# Reading a nanobody interface, edit by edit

A helical surface that mixes nonpolar, polar and acidic side chains poses a chemical problem: a binder must cover greasy patches without stripping water from polar groups that it cannot pair. Here the target is a putative Xre family DNA-binding protein from Rhodococcus, possibly just one domain of it, and the binder is a 120-residue nanobody.

Target sequence: METAPTARDLAVELGKRIRIERVERGMAQLELVKRTGLADSTIRRIEKGTRDASASQLHTIAGVFGMPLSQLIARAEDSIERQRESQDQ

Starting nanobody: EVQLAESGGGLVEPGGSLRLSCAASGRTSGIKVMGWGRQAPGKQRELVATITRLGFTIYVDSVKGRFTISRDNAKNTVYLQMNSLKPEDTAVYYCNAVYKDRYGNSQLSWGQGTQVTVSS

Here is the predicted structure of the unmutated complex.
């Protein structure tokens, strides 16, 4: 029986989504570091899915992609829902 | 289109509590993310808290540990429990929702707002 997704699950998917959005724009991880002003280790941890990311940090990252944080979160959650549907079918 | 109606605002003393509610109506089946923002006089609207359909939450640092967002998906309603209120929390609080419209595009709606005033 599949368990309900956790905060850690969404943090992982947010990190994956951030990496996808960055790569689709042809942006190296260092470029995201430069544009956000966040530390290199912070960006690395966020893309790996750490729960340490602040709302401010995530908002800043979403802004680099030209979208509100709520839209970035929605895209990450869509990925979780599709994974769960695929596993059940 | 999604319409949002906030309630529960009011005047409260510092250290007090309030519970805000926001009911969504209209095309609610596409709602993905709901949350709260606030706007103090002369300032830009800022994020307060966000909750996803799956229950993940994000809070702005200034409210962590004091505010709790929750969601009743069956009622398409989101709540904000505000404890240990400070004068700095005085603002108009706006509910928001991210949803997919009938064409599949992501949209963001805001409510009309409810006033929260924290003063002695």
């Amino acid at each position: 029986m599949e368990t309900a997704p956790t905060a850690r699950d969404l943090a992982v998917e947010l990190g994956k989504r951030i990496r996808i959005e960055r790569v689709e724009r042809g942006m190296a991880q260092l470029e995201l570091v430069k544009r956000t002003g966040l530390a290199d280790s912070t960006i690395r941890r966020i893309e790996k899915g750490t729960r340490d990311a602040s709302a401010s940090q995530l908002h800043t990252i979403a802004g680099v992609f030209g979208m509100p944080l709520s839209q970035l979160i929605a895209r990450a959650e869509d990925s979780i829902e599709r994974q769960r549907e695929s596993q059940d079918q | 289109e999604v319409q949002l109606a906030e309630s529960g605002g009011g005047l409260v003393e510092p250290g007090g509590s309030l519970r805000l509610s926001c009911a969504a109506s209209g095309r609610t089946s596409g709602i993905k993310v709901m949350g709260w923002g606030r706007q103090a006089p002369g300032k830009q609207r800022e994020l307060v808290a966000t909750i996803t359909r799956l229950g993940f939450t994000i809070y702005v640092d200034s409210v962590k540990g004091r505010f709790t967002i929750s969601r009743d998906n069956a009622k398409n309603t989101v709540y904000l429990q505000m404890n240990s209120l400070k004068p700095e929390d005085t603002a108009v609080y706006y509910c928001n929702a991210v949803y997919k419209d009938r064409y599949g595009n992501s949209q963001l709606s805001w409510g009309q707002g409810t006033q929260v005033t924290v003063s002695s």

Every structure and outcome here is a computed prediction, with no laboratory measurement behind it. Residues are numbered sequentially along each chain, not by an antibody scheme. Each candidate edits the baseline, the best nanobody so far, in its binding loops (CDRs). The first baseline is the starting sequence, which has no reliably predicted position on the target.

## 1. F56G

Does F56G raise predicted binding?

It doesn't; predicted binding is flat, and the baseline stays. Removing this CDR2 ring leaves a glycine that only grazes the target's Leu10. With no dependable earlier pose, there is no telling what the ring was contributing.

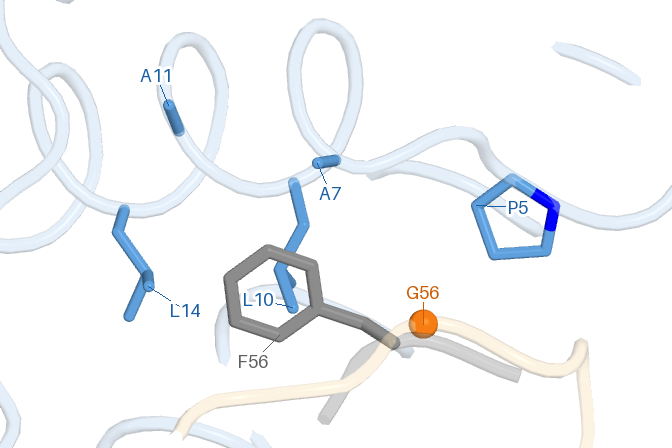
F56G near the target's Pro5, Ala7 and Leu10, with the old side chain gray, the new one orange and target residues blue. In every panel, a dashed line is a polar contact in that particular model; the text counts only contacts that most of the models share.

## 2. L54V

Is L54V bad news for predicted binding?

Yes, predicted binding suffers, and the edit is dropped. Valine keeps this CDR2 position nonpolar but shortens its reach. Neither version docks convincingly, so lost reach is only a possible explanation.

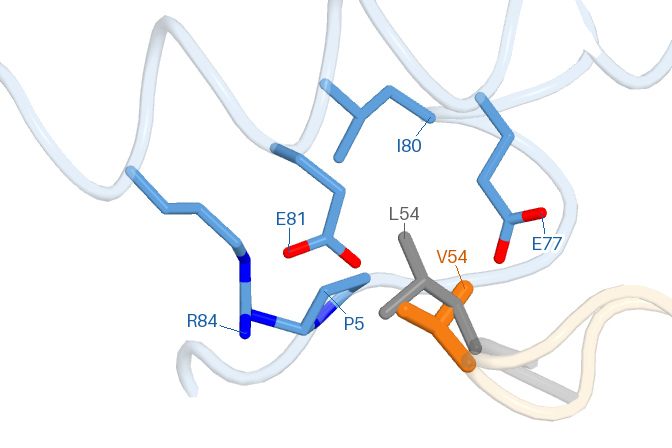
L54V near the target's Pro5, Glu77 and Glu81.

## 3. T50S and R53I

How do T50S and R53I affect modelled recognition of the target?

Modelled recognition suffers, so neither is kept. CDR2 loses a methyl group at position 50 and a positive charge at 53. The placement remains uncertain, and the two effects cannot be separated.

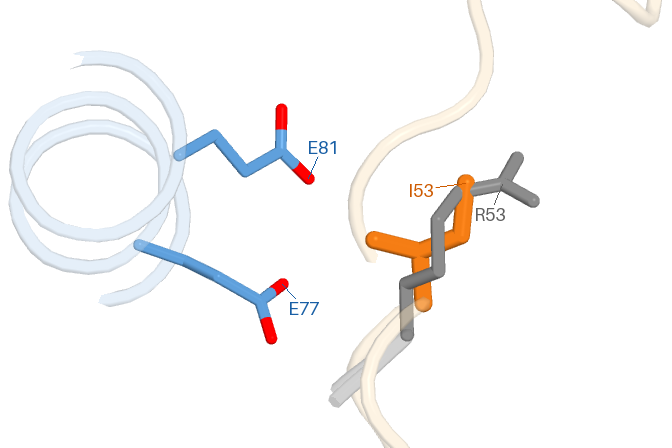
R53I near the target's Glu77 and Glu81.

## 4. L54R and I58T

Do L54R and I58T raise predicted binding?

They don't; they lower it, and the baseline stands. Two greasy CDR2 side chains become charged and polar, respectively. Losing nonpolar surface may be the cost, but no trustworthy pose shows which edit matters.

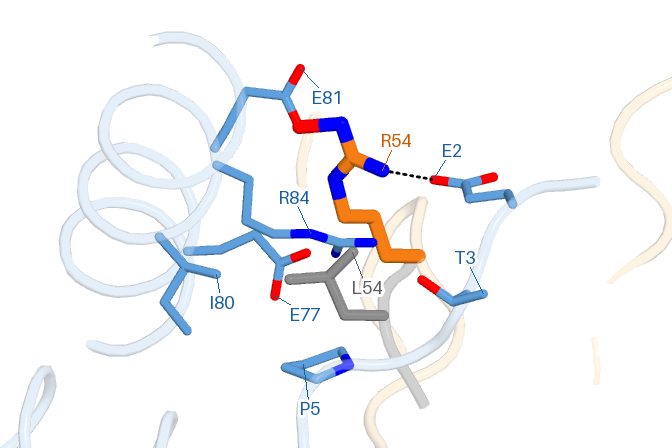
L54R near the target's Pro5, Glu77, Glu81 and Arg84.

## 5. K32R

Is K32R bad news for predicted binding?

No, the prediction is neutral, and Lys32 stays. This CDR1 position has no dependable contacts beforehand, while the new arginine forms a salt bridge with the target's Asp78. The charges suit each other, but an attractive contact need not improve the whole design.

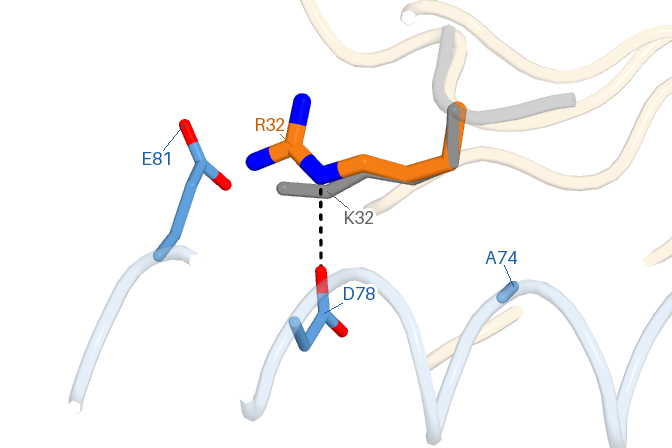
K32R near the target's Ala74, Asp78 and Glu81.

## 6. Y59I

What does Y59I do to modelled recognition?

It looks essentially the same, and the baseline is unchanged. An aromatic CDR2 side chain gives way to a branched aliphatic one, with no settled pose before or after.

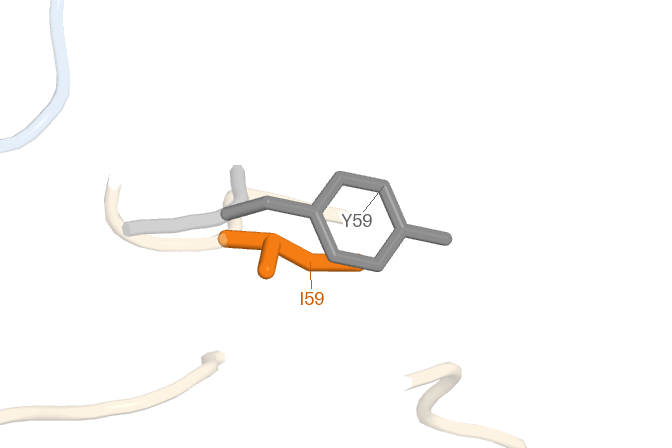
Y59I, with no target residue close enough to be drawn.

## 7. L54Q

Does L54Q strengthen predicted binding?

It doesn't; it weakens it, and the edit is discarded. Glutamine offers length but ends in a polar amide. Docking is still unresolved, though the result hints that length alone cannot replace the binder's Leu54.

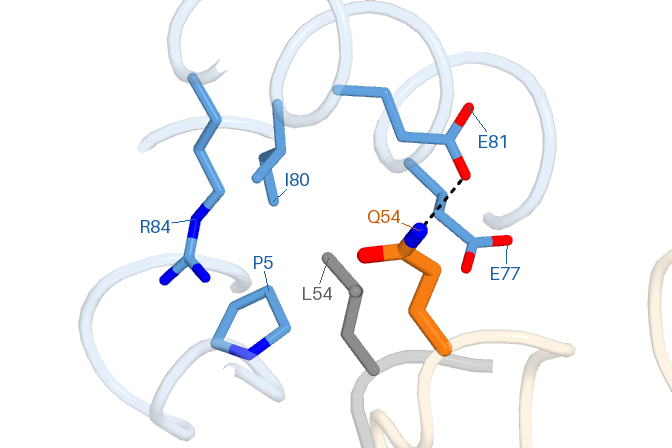
L54Q near the target's Pro5, Glu77 and Ile80.

## 8. L54G

Does L54G hurt predicted binding?

Yes, it does, and Leu54 stays. Glycine removes the side chain and loosens the backbone. There are no reliable contacts to compare, but the substitutions so far suggest that this binder position prefers nonpolar bulk.

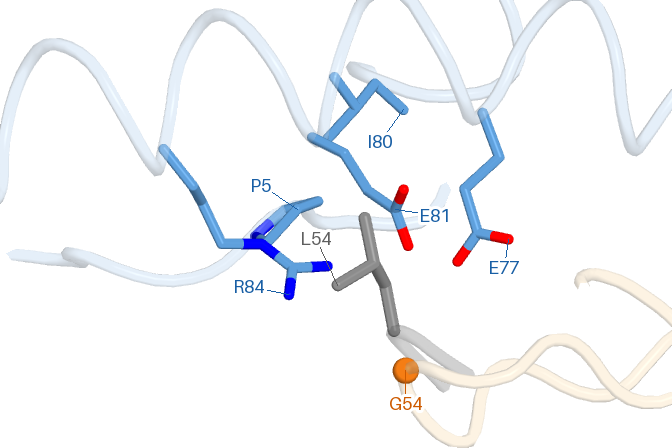
L54G near the target's Pro5, Glu77 and Glu81.

## 9. Y59L

How does Y59L affect modelled recognition?

It looks much the same, so the edit is not adopted. Like isoleucine, leucine leaves the pose undetermined. This starting nanobody seems fairly indifferent to the aromatic ring at position 59.

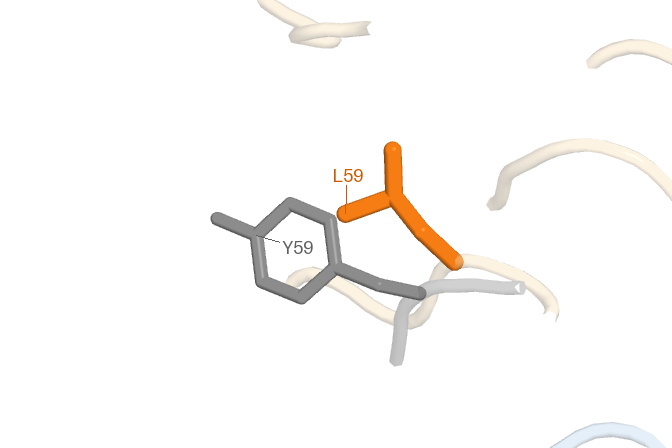
Y59L, with no target residue near enough to appear.

## 10. T50Y

Does T50Y raise predicted binding?

It does, and this candidate becomes the baseline. Where the small CDR2 threonine had no dependable placement, tyrosine rests against the target's Leu69 and Ser70. The larger side chain plausibly reaches helix surface that threonine cannot, helping the nanobody settle into position.

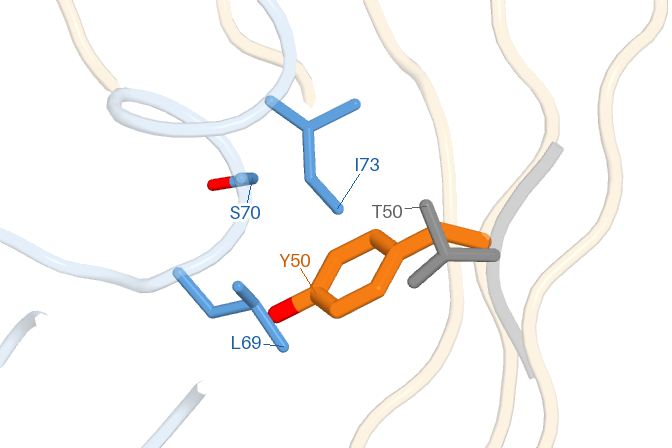
T50Y near the target's Leu69, Ser70 and Ile73.

## 11. V98L

Is V98L bad news for predicted binding?

No, good news: predicted binding rises sharply, and the new baseline carries both T50Y and V98L. In CDR3, valine and leucine each lie against the target's Ser70 and Gln71, so the identity of the partners does not explain the gain. Leucine's extra carbon and different branching may give a snugger fit against the helix.

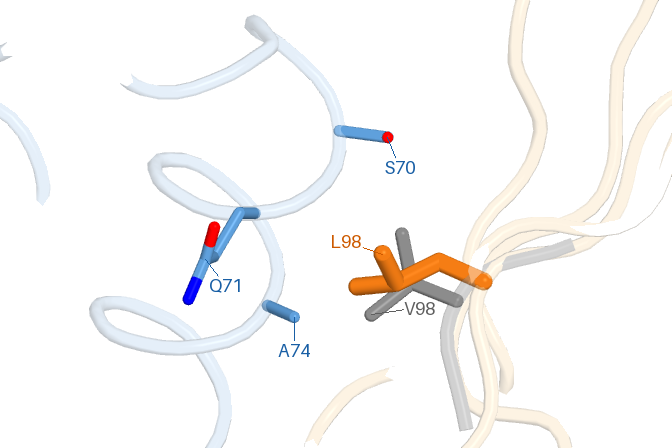
V98L near the target's Ser70, Gln71 and Ala74.

## 12. T52V and R53S

What do T52V and R53S do to modelled recognition?

It suffers badly, and both edits are rejected. In CDR2, Thr52 touches and hydrogen-bonds to the target's Glu77. Valine packs against that glutamate and the target's Ile73, but has no hydroxyl to donate a bond. The binder's Arg53 makes a salt bridge with the target's Glu81; serine loses it, while keeping a backbone hydrogen bond to Glu77 and adding another hydrogen bond to that residue.

The binder's Leu54 and Ile58 also gain contact with the target's Ile80 and Leu10, respectively. These additions apparently cannot repay the lost polar pairings, although neither edit can be blamed alone.

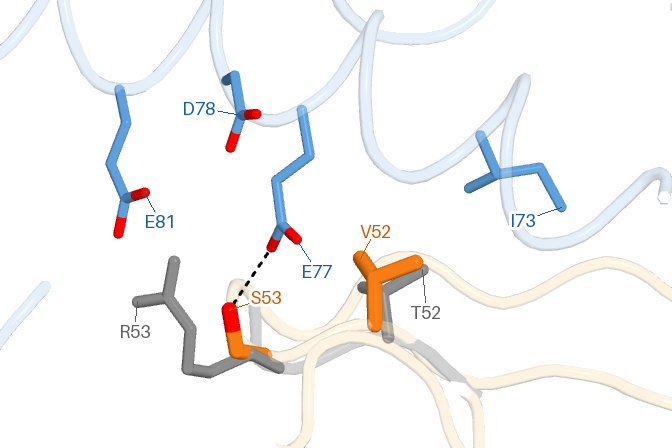
T52V and R53S near the target's Ile73, Glu77 and Glu81.

## 13. F56G

Does F56G raise predicted binding on the present baseline?

It doesn't; the prediction is flat, and Phe56 stays. The ring covers the target's Pro5, Thr6, Ala7 and Leu10, whereas glycine only brushes Pro5, Leu10 and Glu77. Meanwhile, the binder's Val33 and Tyr50 pick up the target's Ile73, and its Arg53 gains a salt bridge with the target's Glu2. These adjustments may offset the loss: a side chain with broad contact can still be dispensable.

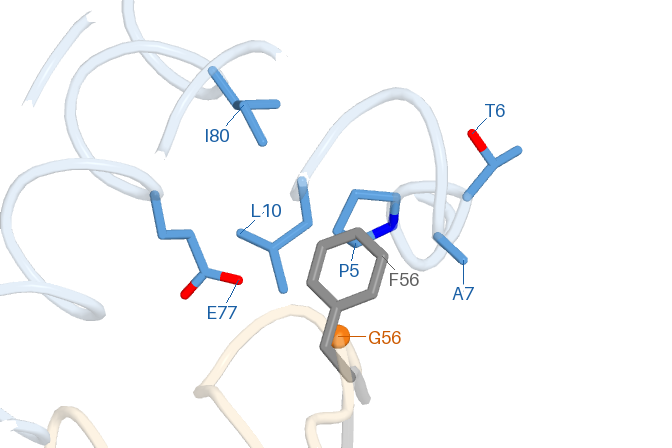
F56G near the target's Pro5, Thr6, Ala7 and Leu10.

## 14. I58Q

Is I58Q bad news for predicted binding?

Yes, predicted binding falls steeply, and the baseline holds. This CDR2 isoleucine sits against the target's Ala55 and Ile73, both nonpolar. Glutamine merely skims the target's Ala53, Ser54, Ala55 and Leu58. The binder's Tyr50 also trades the target's Ser70 for Ile73, and its Val33 loses the target's Ala74. An amide probably suits this greasy patch poorly, unsettling the neighbouring contacts too.

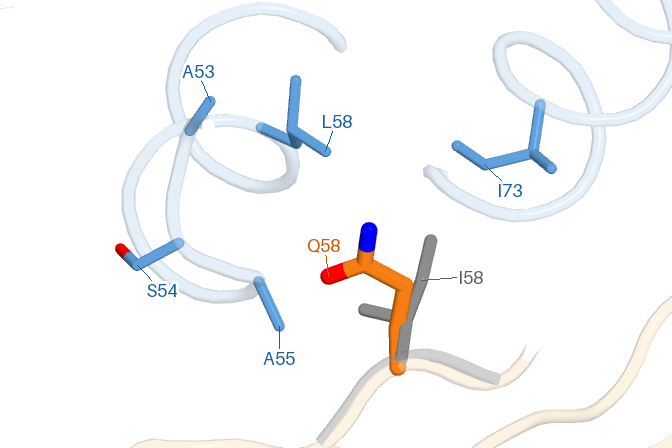
I58Q near the target's Ala53, Ser54, Ala55, Leu58 and Ile73.

## 15. F56W

How does F56W affect modelled recognition?

It looks essentially unchanged, so the baseline keeps phenylalanine. Tryptophan retains the target's Pro5 and Leu10, exchanging Thr6 and Ala7 for Glu13, Ala76 and Glu77. The binder's Lys32 loses contact with the target's Ala74. Since both glycine and tryptophan are tolerated, side-chain size at position 56 seems to matter little.

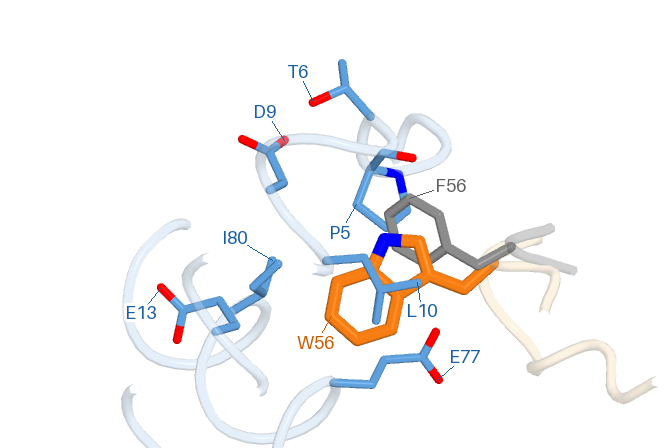
F56W near the target's Pro5, Leu10, Glu13 and Glu77.

## 16. L54R and L98R

Do L54R and L98R raise predicted binding?

They don't; they lower it drastically, and both are dropped. The binder's Leu54 lies against the target's Pro5, Glu77 and Glu81, with a backbone hydrogen bond to Glu77, while its Leu98 meets the target's Ser70 and Gln71. With both arginines in place, the nanobody no longer docks reliably. Nearby acids evidently do not guarantee a welcome for positive charge. Lost nonpolar packing is a likely cause, but either edit, or both, could be responsible.

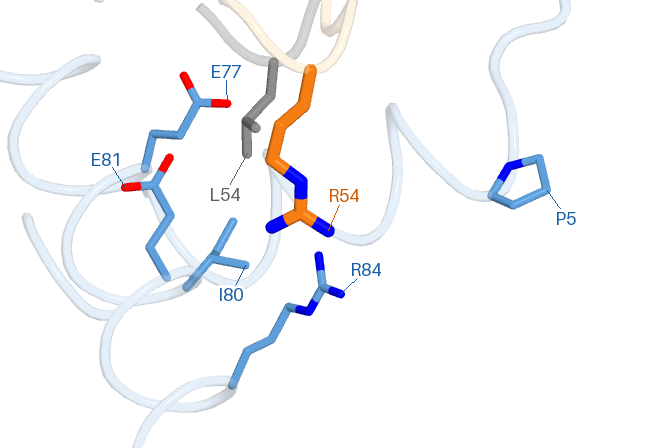
L54R near the target's Pro5, Glu77, Ile80 and Glu81.

## 17. T52L and F56G

Do T52L and F56G hurt predicted binding?

Yes, severely, and neither is carried forward. Leucine at 52 touches the target's Leu10, Ile73 and Glu77 but gives up threonine's hydrogen bond to Glu77. Glycine at 56 loses the ring's packing and finds no stable partner, and the binder's Lys32 leaves the target's Ala74.

F56G alone is neutral on this baseline, so suspicion falls on T52L, although the edits may interact. As with T52V, a nonpolar group beside the glutamate may deprive it of a needed donor.

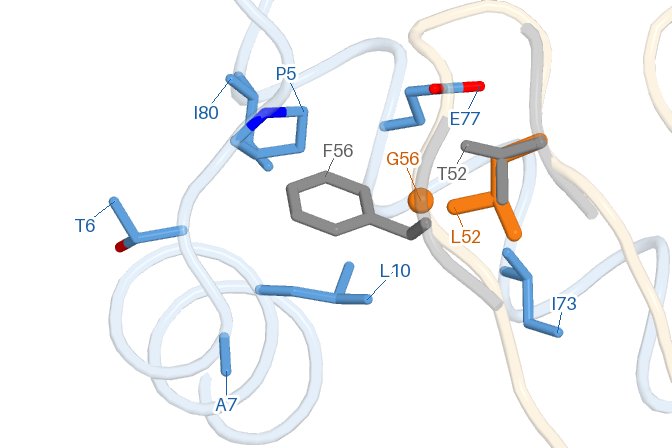
T52L and F56G near the target's Pro5, Leu10, Ile73 and Glu77.

## 18. Y50L and L54F

What do Y50L and L54F do to modelled recognition?

It improves, and both enter the baseline. Leucine at 50 keeps tyrosine's contacts with the target's Leu69 and Ser70, suggesting that an aromatic ring is unnecessary there. Phenylalanine at 54 keeps leucine's contacts with the target's Pro5, Glu77 and Glu81.

The backbone hydrogen bonds from binder positions 53 and 54 to the target's Glu77 disappear, and the binder's Val33 and Leu47 lose the target's Ala74 and His59, respectively. These changes do not explain the gain. A better nonpolar fit is plausible, but neither edit earns the credit alone.

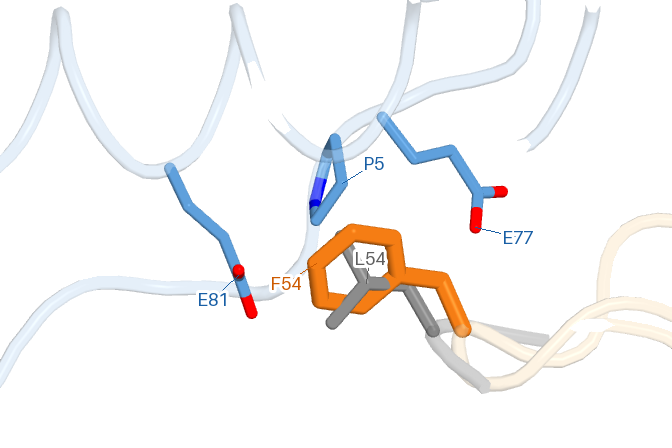
L54F near the target's Pro5, Glu77 and Glu81.

## The resulting design

The best design overall differs from the start by T50L, L54F and V98L. It is predicted to bind far better, with a confidently modelled interface.

Final nanobody: EVQLAESGGGLVEPGGSLRLSCAASGRTSGIKVMGWGRQAPGKQRELVALITRFGFTIYVDSVKGRFTISRDNAKNTVYLQMNSLKPEDTAVYYCNALYKDRYGNSQLSWGQGTQVTVSS

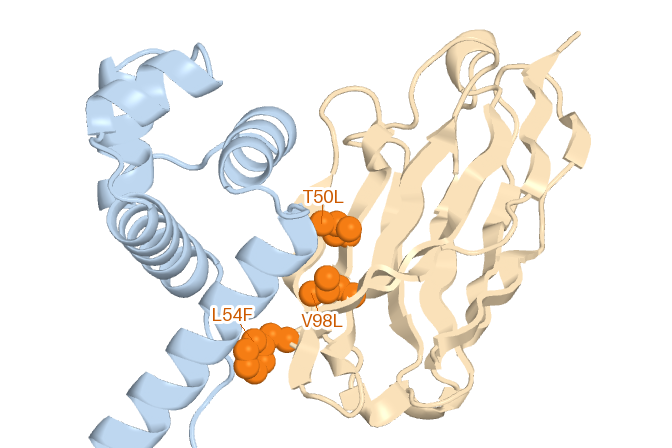
The whole final complex, with the target pale blue, the binder pale orange and the side chains that differ from the start as orange spheres.

## What this target wants from a binder

The predictions favor substantial nonpolar side chains at four binder positions: leucine or tyrosine at 50 against the target's Leu69 and Ser70; phenylalanine or leucine at 54 against Pro5, Glu77 and Glu81; isoleucine at 58 against Ala55 and Ile73; and leucine at 98 against Ser70 and Gln71. The binder's Val33 and Leu108 add packing against the target's Ser70 and Pro68, though neither is varied here.

They also favor keeping partners for the target's acids: the hydroxyl of the binder's Thr52 for Glu77, its Arg53 for Glu81, and a positive side chain at 32 for Asp78. The evidence for positions 52 and 53 comes only from paired edits. Binder position 56 is permissive despite its broad contact.

The predictions argue against shrinking position 54 or making it polar, placing glutamine at 58, putting arginine at both 54 and 98, and exchanging the hydroxyl at 52 for nonpolar bulk.